User: The target is a DUF3791 domain-containing protein from Bacteroidales: MDKYQTDTYKKIHFAVMAIEASARKAHLSGKEMHDRLKRQDLIHKRLFRYYEQLHTQSLEWVTDDTIETLHNWEQEEKESKVC

The starting design is a 94-residue minibinder: SNDGKRYRVRFRANGKVRILEFTDKKDAILQKILIIASGSDPSAKDVRRLVRKAAKKMDESQASVMLELFEEDAEAFPPSDPEAEVELEELPPV

In silico complex, binder last:
């Protein structure tokens, strides 16, 4: 079995857990939270990229970080609109 | 729904088409994840064990999100047979 595949599975499982906890705290369905995170590419750019640092934190910490990051990136997208 | 509906997971392993049927959509989704993650190779027992362990704690919605993530990150899980696409199909009640 390929270690790369096992490591990728662990990142995916971590992301599923973070998405669900974030959805619950933000009072969104899992699908709604996933769609918003995917629009910002937050899953790859943050949850996967910084997996080694994030997966050692409590789920509560990751949830707060995820929600805050999502709001910040959505705000940045809104402000990047060309006038 | 579970009103006699069946869910079919179709894939190719070692040049043969294989079909597995389920009455529970979550089980079909998890089987598709298992095939993607293991490349239909029984020797990938570590990943299979991890997926099965996670399945005990997931509902259908979580399993669907996990499947989408596996499909989006396909470069990490190339099929062992280039023609071996995994299909999940809902079948009408008998």
């Amino acid at each position: 079995m390929d270690k790369y595949q096992t490591d990728t599975y662990k990142k995916i499982h971590f992301a599923v857990m973070a998405i669900e906890a974030s959805a619950r705290k933000a009072h969104l369905s899992g699908k709604e939270m996933h769609d918003r995170l995917k629009r910002q590419d937050l899953i790859h750019k943050r949850l996967f990229r910084y997996y080694e640092q994030l997966h050692t934190q409590s789920l509560e910490w990751v949830t707060d970080d995820t929600i805050e990051t999502l709001h910040n990136w959505e705000q940045e997208e809104k402000e990047s609109k060309v006038c | 729904s579970n009103d006699g509906k069946r869910y079919r997971v179709r894939f190719r392993a070692n040049g043969k088409v294989r079909i597995l049927e389920f009455t529970d959509k979550k089980d079909a989704i998890l089987q598709k994840i298992l095939i993607i993650a293991s490349g239909s190779d029984p020797s990938a027992k570590d990943v299979r064990r991890l997926v099965r362990k996670a399945a005990k704690k997931m509902d259908e919605s979580q399993a669907s999100v996990m499947l989408e993530l596996f499909e989006e990150d396909a470069e990490a899980f190339p099929p062992s047979d280039p023609e071996a696409e995994v299909e999940l199909e809902e079948l009408p009640p008998v």

Where do they meet?

Model: Binder helices 2 and 3 lie against a mostly helical site, where the target's Tyr9, Ile12, Val16 and Ile43 offer a hydrophobic surface bordered by Gln5, Glu20, His34, Lys38 and His44. All structures and binding changes here are computed, not measured in the lab. Each step makes substitutions in the template, the best binder so far.

User: Tell me if Glu72Asp, Asp73Pro and Phe77Gln compromise binding.

Model: Yes, predicted binding is compromised, so the template stays. Glu72 forms a salt bridge with target Lys38, and Phe77 rests on target Gln5 and Thr8. The variant cannot be placed reliably; proline may disrupt helix 3, but its effect isn't isolated.

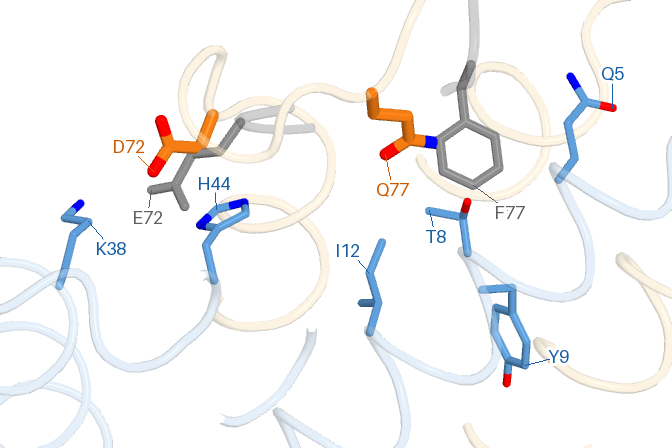
Phe77Gln and Glu72Asp overlaid on the template's pose near target Gln5, Thr8 and Lys38, with old side chains gray, new ones orange and target residues blue. Each close-up shows one of several predicted models, with close polar atoms joined by dashes; only those that persist from model to model count as bonds in the text.

User: Would Glu68Leu make the binder better?

Model: Probably, yes: predicted binding is far better, and this becomes the template. Leucine keeps this helix 3 position against target His34, although binder positions 68 and 72 both lose salt bridges to target Lys38. Binder Val65 shifts from target His34 to Val16, Ile19 and Gly30, suggesting that better hydrophobic seating outweighs the charge pairs.

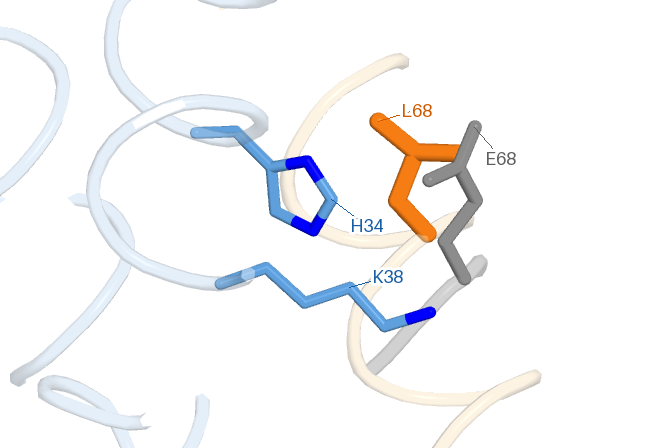
Glu68Leu beside target His34 and Lys38.

User: Are Asp41Ser and Asp73Glu expected to increase affinity?

Model: No; a decrease is expected. Loop position 41 still grazes target Gln5, and Glu73 keeps the hydrogen bond to target His44. Elsewhere, some packing against target Tyr9 and Tyr4 disappears, perhaps because the longer glutamate displaces helix 3.

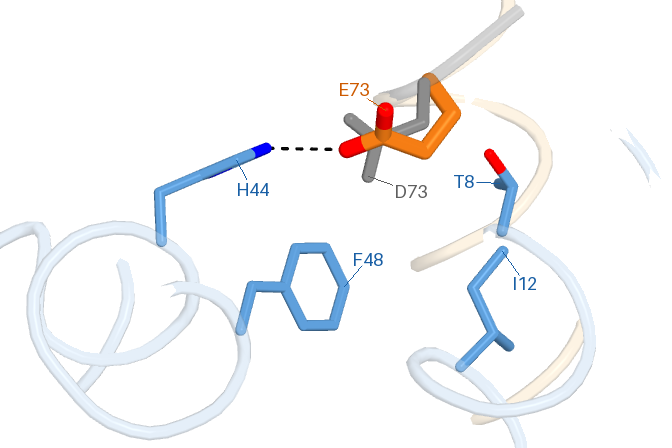
Asp73Glu near target His44 and Phe48.

User: Does Asp73Leu reduce affinity?

Model: Yes, modelled affinity decreases. Leucine cannot hydrogen-bond to target His44 and only brushes Thr8 and Ile12, while binder Ala76 loses its contacts. This position appears to need a polar group.

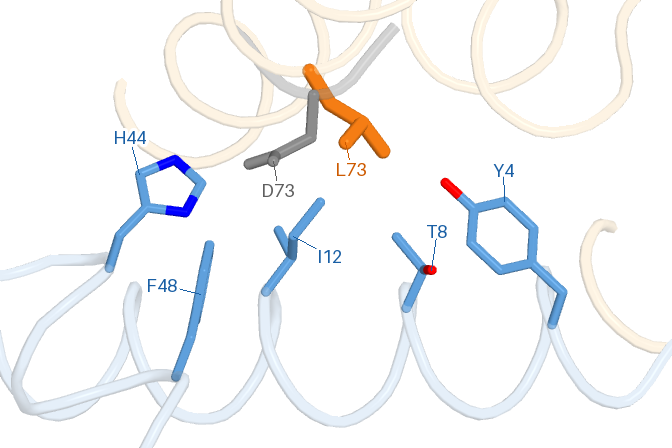
Asp73Leu among target Thr8, Ile12 and His44.

User: Do Asp59Thr and Asp73Asn loosen the binder's hold?

Model: No, the predicted hold becomes firmer, and both enter the template. Thr59 removes a negative loop charge near target Glu20. Asn73 keeps the hydrogen bond to target His44 and adds packing against Phe48. Either reduced repulsion or added contact could account for the gain.

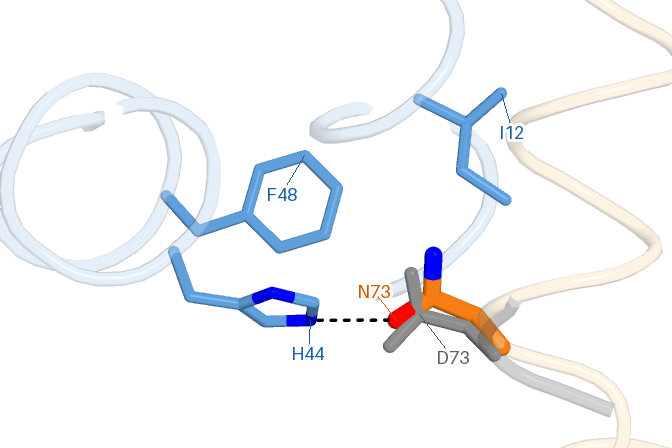
Asp73Asn beside target His44 and Phe48.

User: What's the likely effect of Asp41Leu with Met58Arg?

Model: A loss in predicted binding. In the binder's loops, Leu41 leaves target Gln5, and Arg58 trades a glancing contact with target Val16 for a hydrogen bond to His13. Binder Leu50 loses its packing and backbone hydrogen bond with target Tyr9, which may cost more than the new bond returns.

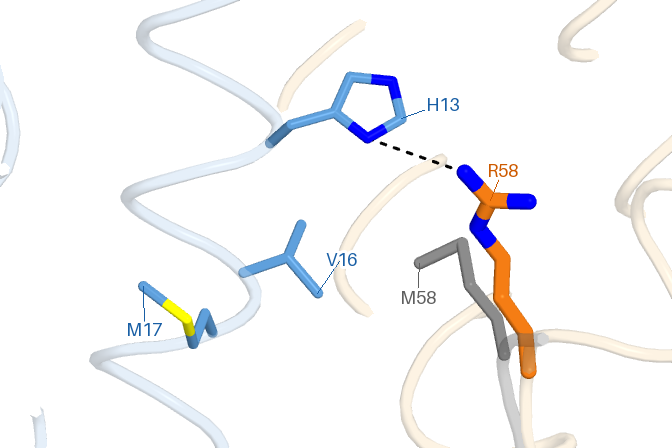
Met58Arg near target His13 and Val16.

User: Tell me if Val47Phe and Leu69Val compromise binding.

Model: Yes, computed binding suffers. Leu69 reaches from helix 3 to target Ile12, Ala15, Val16, Ile19 and Ile43; the shorter valine retains only Ile12. On helix 2, Phe47 keeps target Tyr9 but exchanges Gln5 and Thr6 for Met1. An underfilled hydrophobic patch is plausible, though either substitution could contribute.

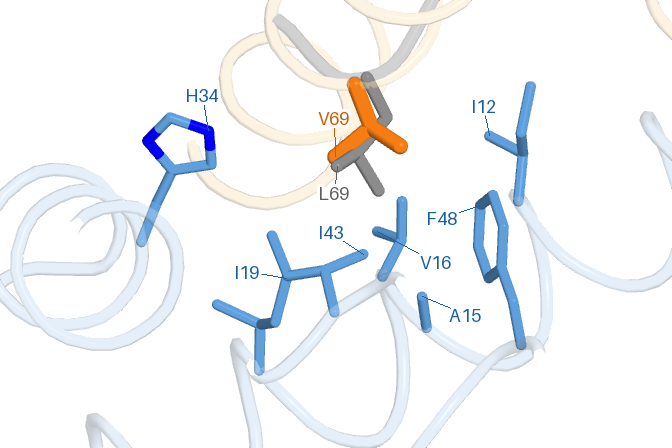
Leu69Val among target Ile12, Ala15, Val16, Ile19 and Ile43.

User: Would Leu50Phe, Ser61Tyr and Asn73Ser make the binder better?

Model: Probably not; the prediction is far worse, with no dependable binding arrangement. In the template, these positions hydrogen-bond to target Tyr9, Glu20 and His44, respectively, Leu50 through its backbone. The rings may crowd the interface, and serine may fall short of His44.

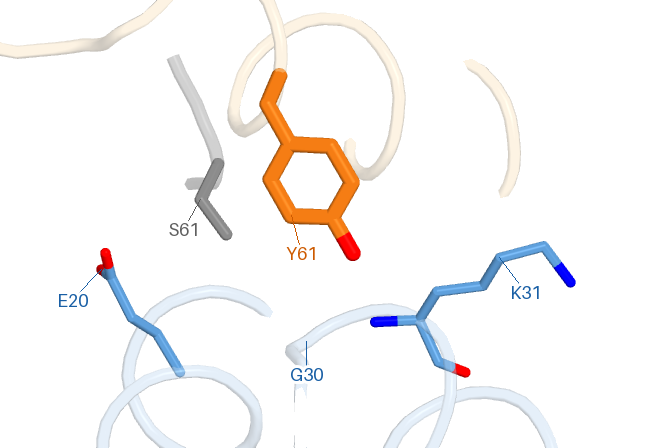
Ser61Tyr near target Glu20, Gly30 and Lys31.

User: Is Asp41Ser alone expected to increase affinity?

Model: No; no real change is expected, and the template stays. Both residues merely skim target Gln5. This points to Asp73Glu as the liability in the earlier pairing, although the template has since changed.

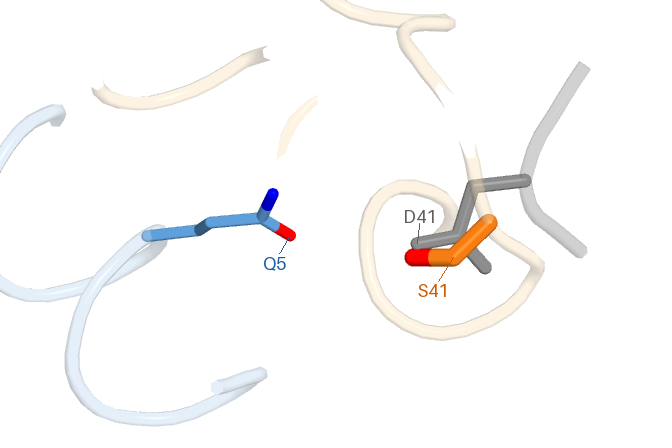
Asp41Ser beside target Gln5.

User: Does Val51Leu reduce affinity?

Model: No, predicted affinity seems steady. Either aliphatic side chain on helix 2 meets target Tyr9. Binder Gln62 gains contact with target Met17 without evident benefit, so valine stays.

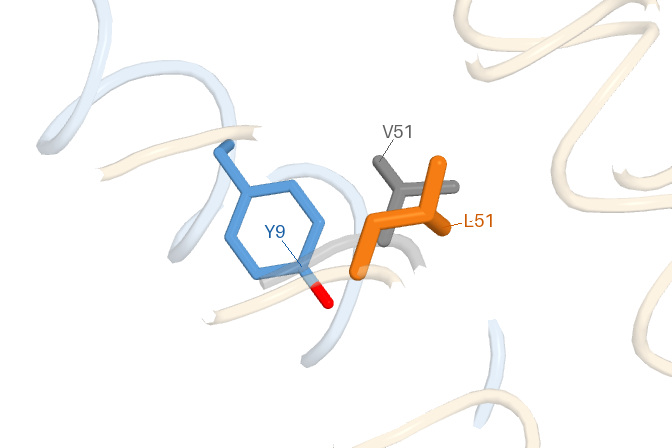
Val51Leu beside target Tyr9.

User: Does Ala76Ser weaken the hold on the target?

Model: No, the modelled hold is unaffected. On helix 3, serine preserves alanine's contacts with target Tyr4, Gln5 and Thr8 and adds a hydrogen bond to Tyr4. That bond may only repay the cost of taking the hydroxyl out of water. The template is unchanged.

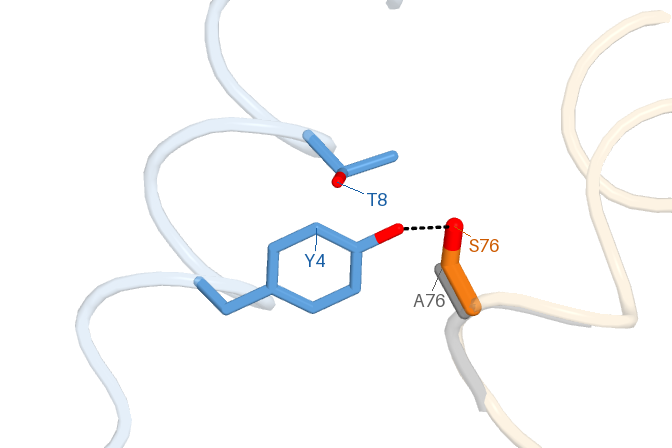
Ala76Ser near target Tyr4 and Thr8.

User: What's the likely effect of Phe22Leu, Val47Leu and Glu72Asp?

Model: Likely no real change in computed binding, so none is kept. Strand position 22 has no lasting target contact either way. Leu47 keeps target Tyr9 while trading Gln5 and Thr6 for Met1. Asp72 retains target His34 and Lys38, adding a salt bridge to the latter, but binder Phe70 loses target Tyr9. Gains and losses may cancel.

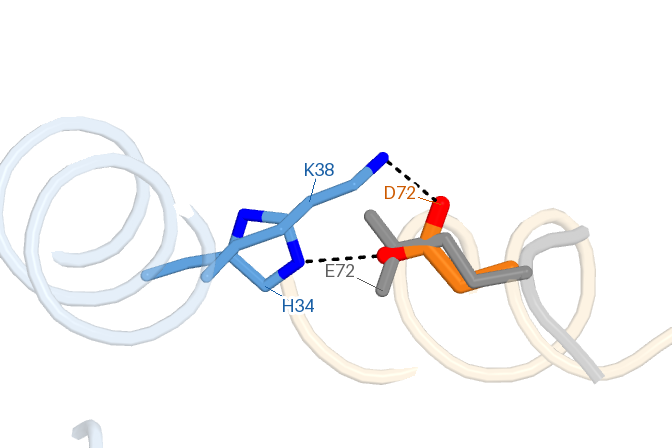
Glu72Asp beside target His34 and Lys38.

User: Tell me if Asp46Lys, Ala76Gln and Ser80Asp compromise binding.

Model: They don't; they are predicted to strengthen it, and all join the template. Position 46 still grazes target Thr6, loop position 80 stays unengaged, and Gln76 keeps target Gln5 and Thr8 but leaves Tyr4. Binder Asn73 loses target Phe48, while binder Ser43 and Ala44 gain packing and a backbone hydrogen bond, respectively, with target Gln5. Helix 2 may sit better, but no single substitution can be credited.

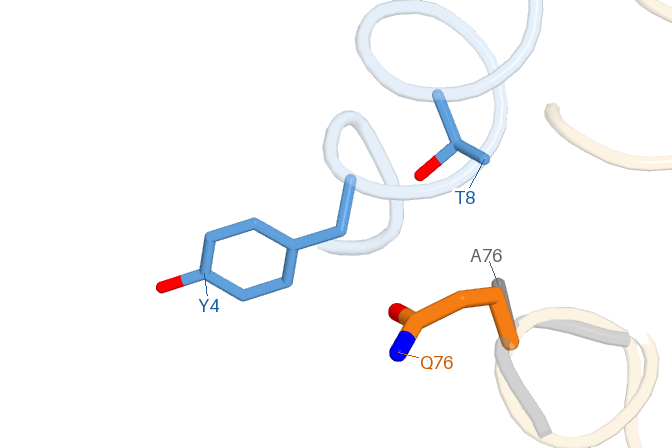
Ala76Gln near target Tyr4 and Thr8.

User: Would Val47Ser and Leu69His make the binder better?

Model: Probably not; this step looks far worse in the prediction, and the binder's placement becomes uncertain. Val47 lies against target Gln5 and Tyr9, and Leu69 covers the patch around target Ile12 and Val16. Polar replacements presumably suit these largely nonpolar contacts poorly.

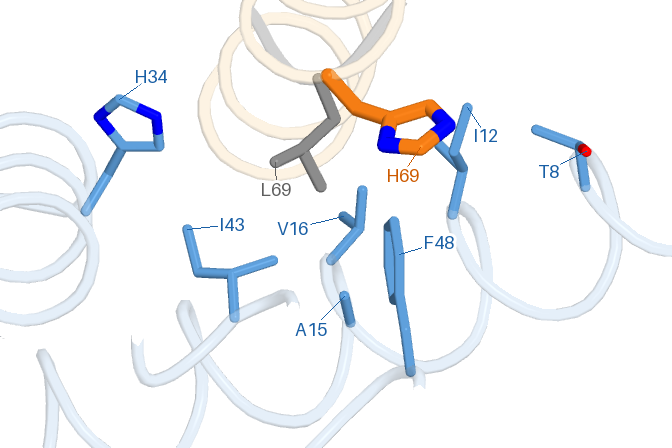
Leu69His overlaid on the template's pose near target Ile12, Val16 and Ile43.

User: Are Ala54Phe and Asn73His expected to increase affinity?

Model: No; a decrease is expected. Despite its size, Phe54 on helix 2 only brushes target Tyr9 and His13, as alanine does. His73 exchanges the hydrogen bond to target His44 for packing against Phe48, and binder Leu50 loses its backbone bond to target Tyr9. Those missing bonds may explain the decline.

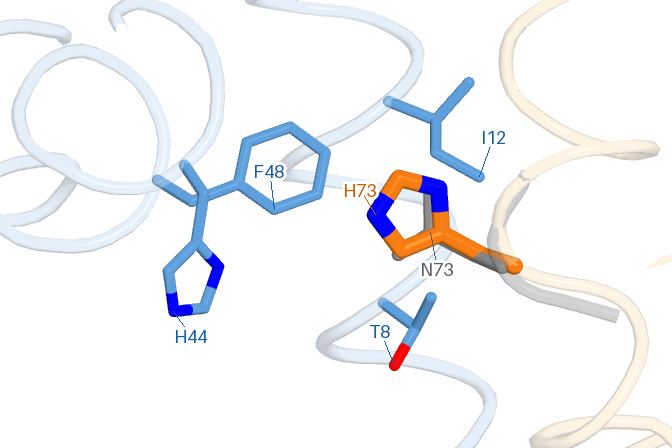
Asn73His near target His44 and Phe48.

User: Does Gln62Tyr reduce affinity?

Model: Yes, predicted affinity falls sharply. On helix 3, tyrosine keeps glutamine's contacts with target Val16 and Glu20, adding Met17 and a hydrogen bond to His13. However, binder Ser43 and Ala44 lose target Gln5, and binder Val65 loses target Glu20. The bulky ring may gain local contacts at the expense of overall fit.

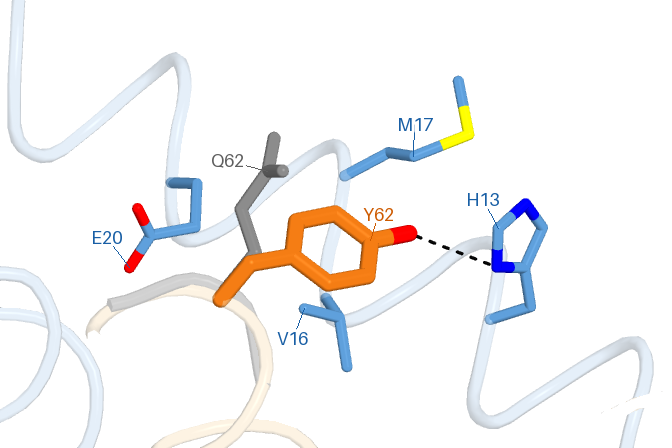
Gln62Tyr among target His13, Val16, Met17 and Glu20.

User: Does Asn73Leu loosen the hold?

Model: Yes, the computed hold is greatly reduced. Leucine again gives up the hydrogen bond to target His44 for faint contact with Thr8 and Ile12. Binder Ser43 and Ala44 also release target Gln5, and binder Leu69 leaves target Val16, suggesting that the bond helps position the whole interface.

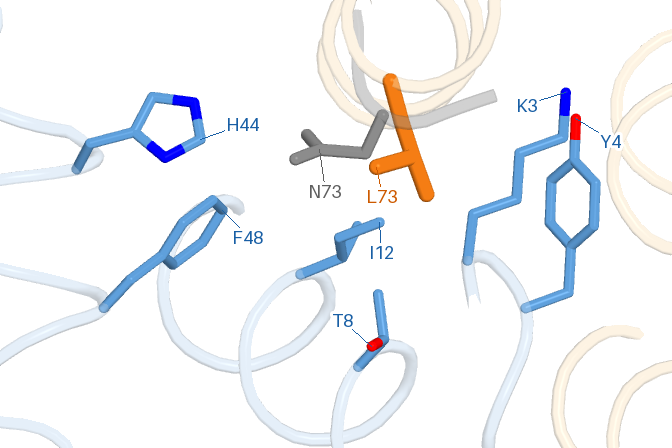
Asn73Leu among target Thr8, Ile12 and His44.

User: What's the likely effect of Val51Ile, Ser61Trp and Phe77Ser?

Model: A large loss in predicted binding, with the binder sitting differently. Trp61 replaces serine's hydrogen bond to target Glu20 with broad packing that includes Val16, Ile19 and His34. Meanwhile, Ile51 loses target Tyr9, and Ser77 loses target Gln5 and Thr8. Tryptophan may wedge helix 3 out of place, but this step cannot separate the substitutions.

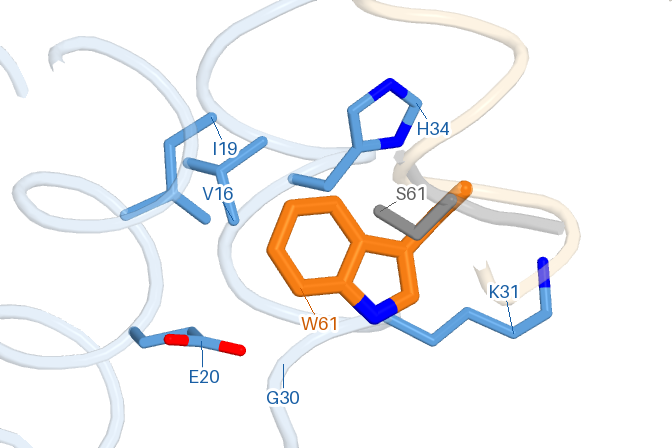
Ser61Trp near target Val16, Ile19, Glu20 and His34, with the old binder overlaid on the new pose.

User: Which design ranks best overall?

Model: The template carrying Asp46Lys, Asp59Thr, Glu68Leu, Asp73Asn, Ala76Gln and Ser80Asp, which is predicted to bind far better than the start.

Its sequence is: SNDGKRYRVRFRANGKVRILEFTDKKDAILQKILIIASGSDPSAKKVRRLVRKAAKKMTESQASVMLLLFEENAEQFPPDDPEAEVELEELPPV

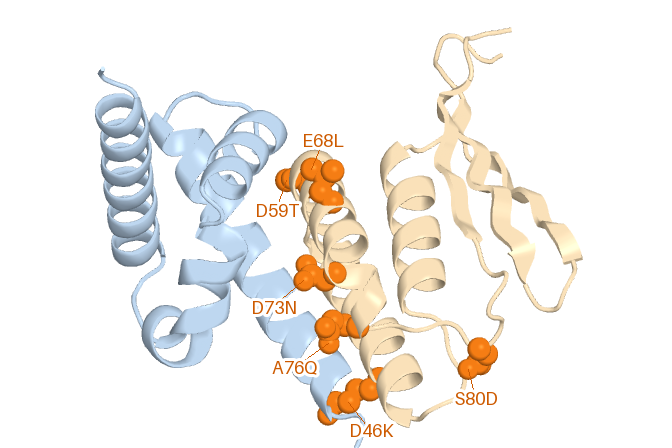
The final complex, with the target pale blue, the binder pale orange and side chains that differ from the start as orange spheres.

User: What does this target want from a binder?

Model: The predictions favor a hydrophobic face on helix 3: binder Val65, Met66, Leu69 and Phe70 over the patch around target Ile12 and Val16, plus Leu68 against target His34, the clearest individual gain. On helix 2, they favor aliphatic residues at 47, 50 and 51 around target Tyr9, with binder Ser43, Ala44 and loop residue Phe77 meeting target Gln5.

Around that core, they favor compact polar partners: binder Asn73 for target His44, Ser61 for target Glu20, and an acidic residue at 72 for target Lys38. They disfavor leucine at binder position 73 and tyrosine at 62. Combined substitutions also suggest avoiding large rings at 61, smaller or polar residues at 69, and loss of the ring at 77. Extra local contacts seem worth little when the rest of the interface slips.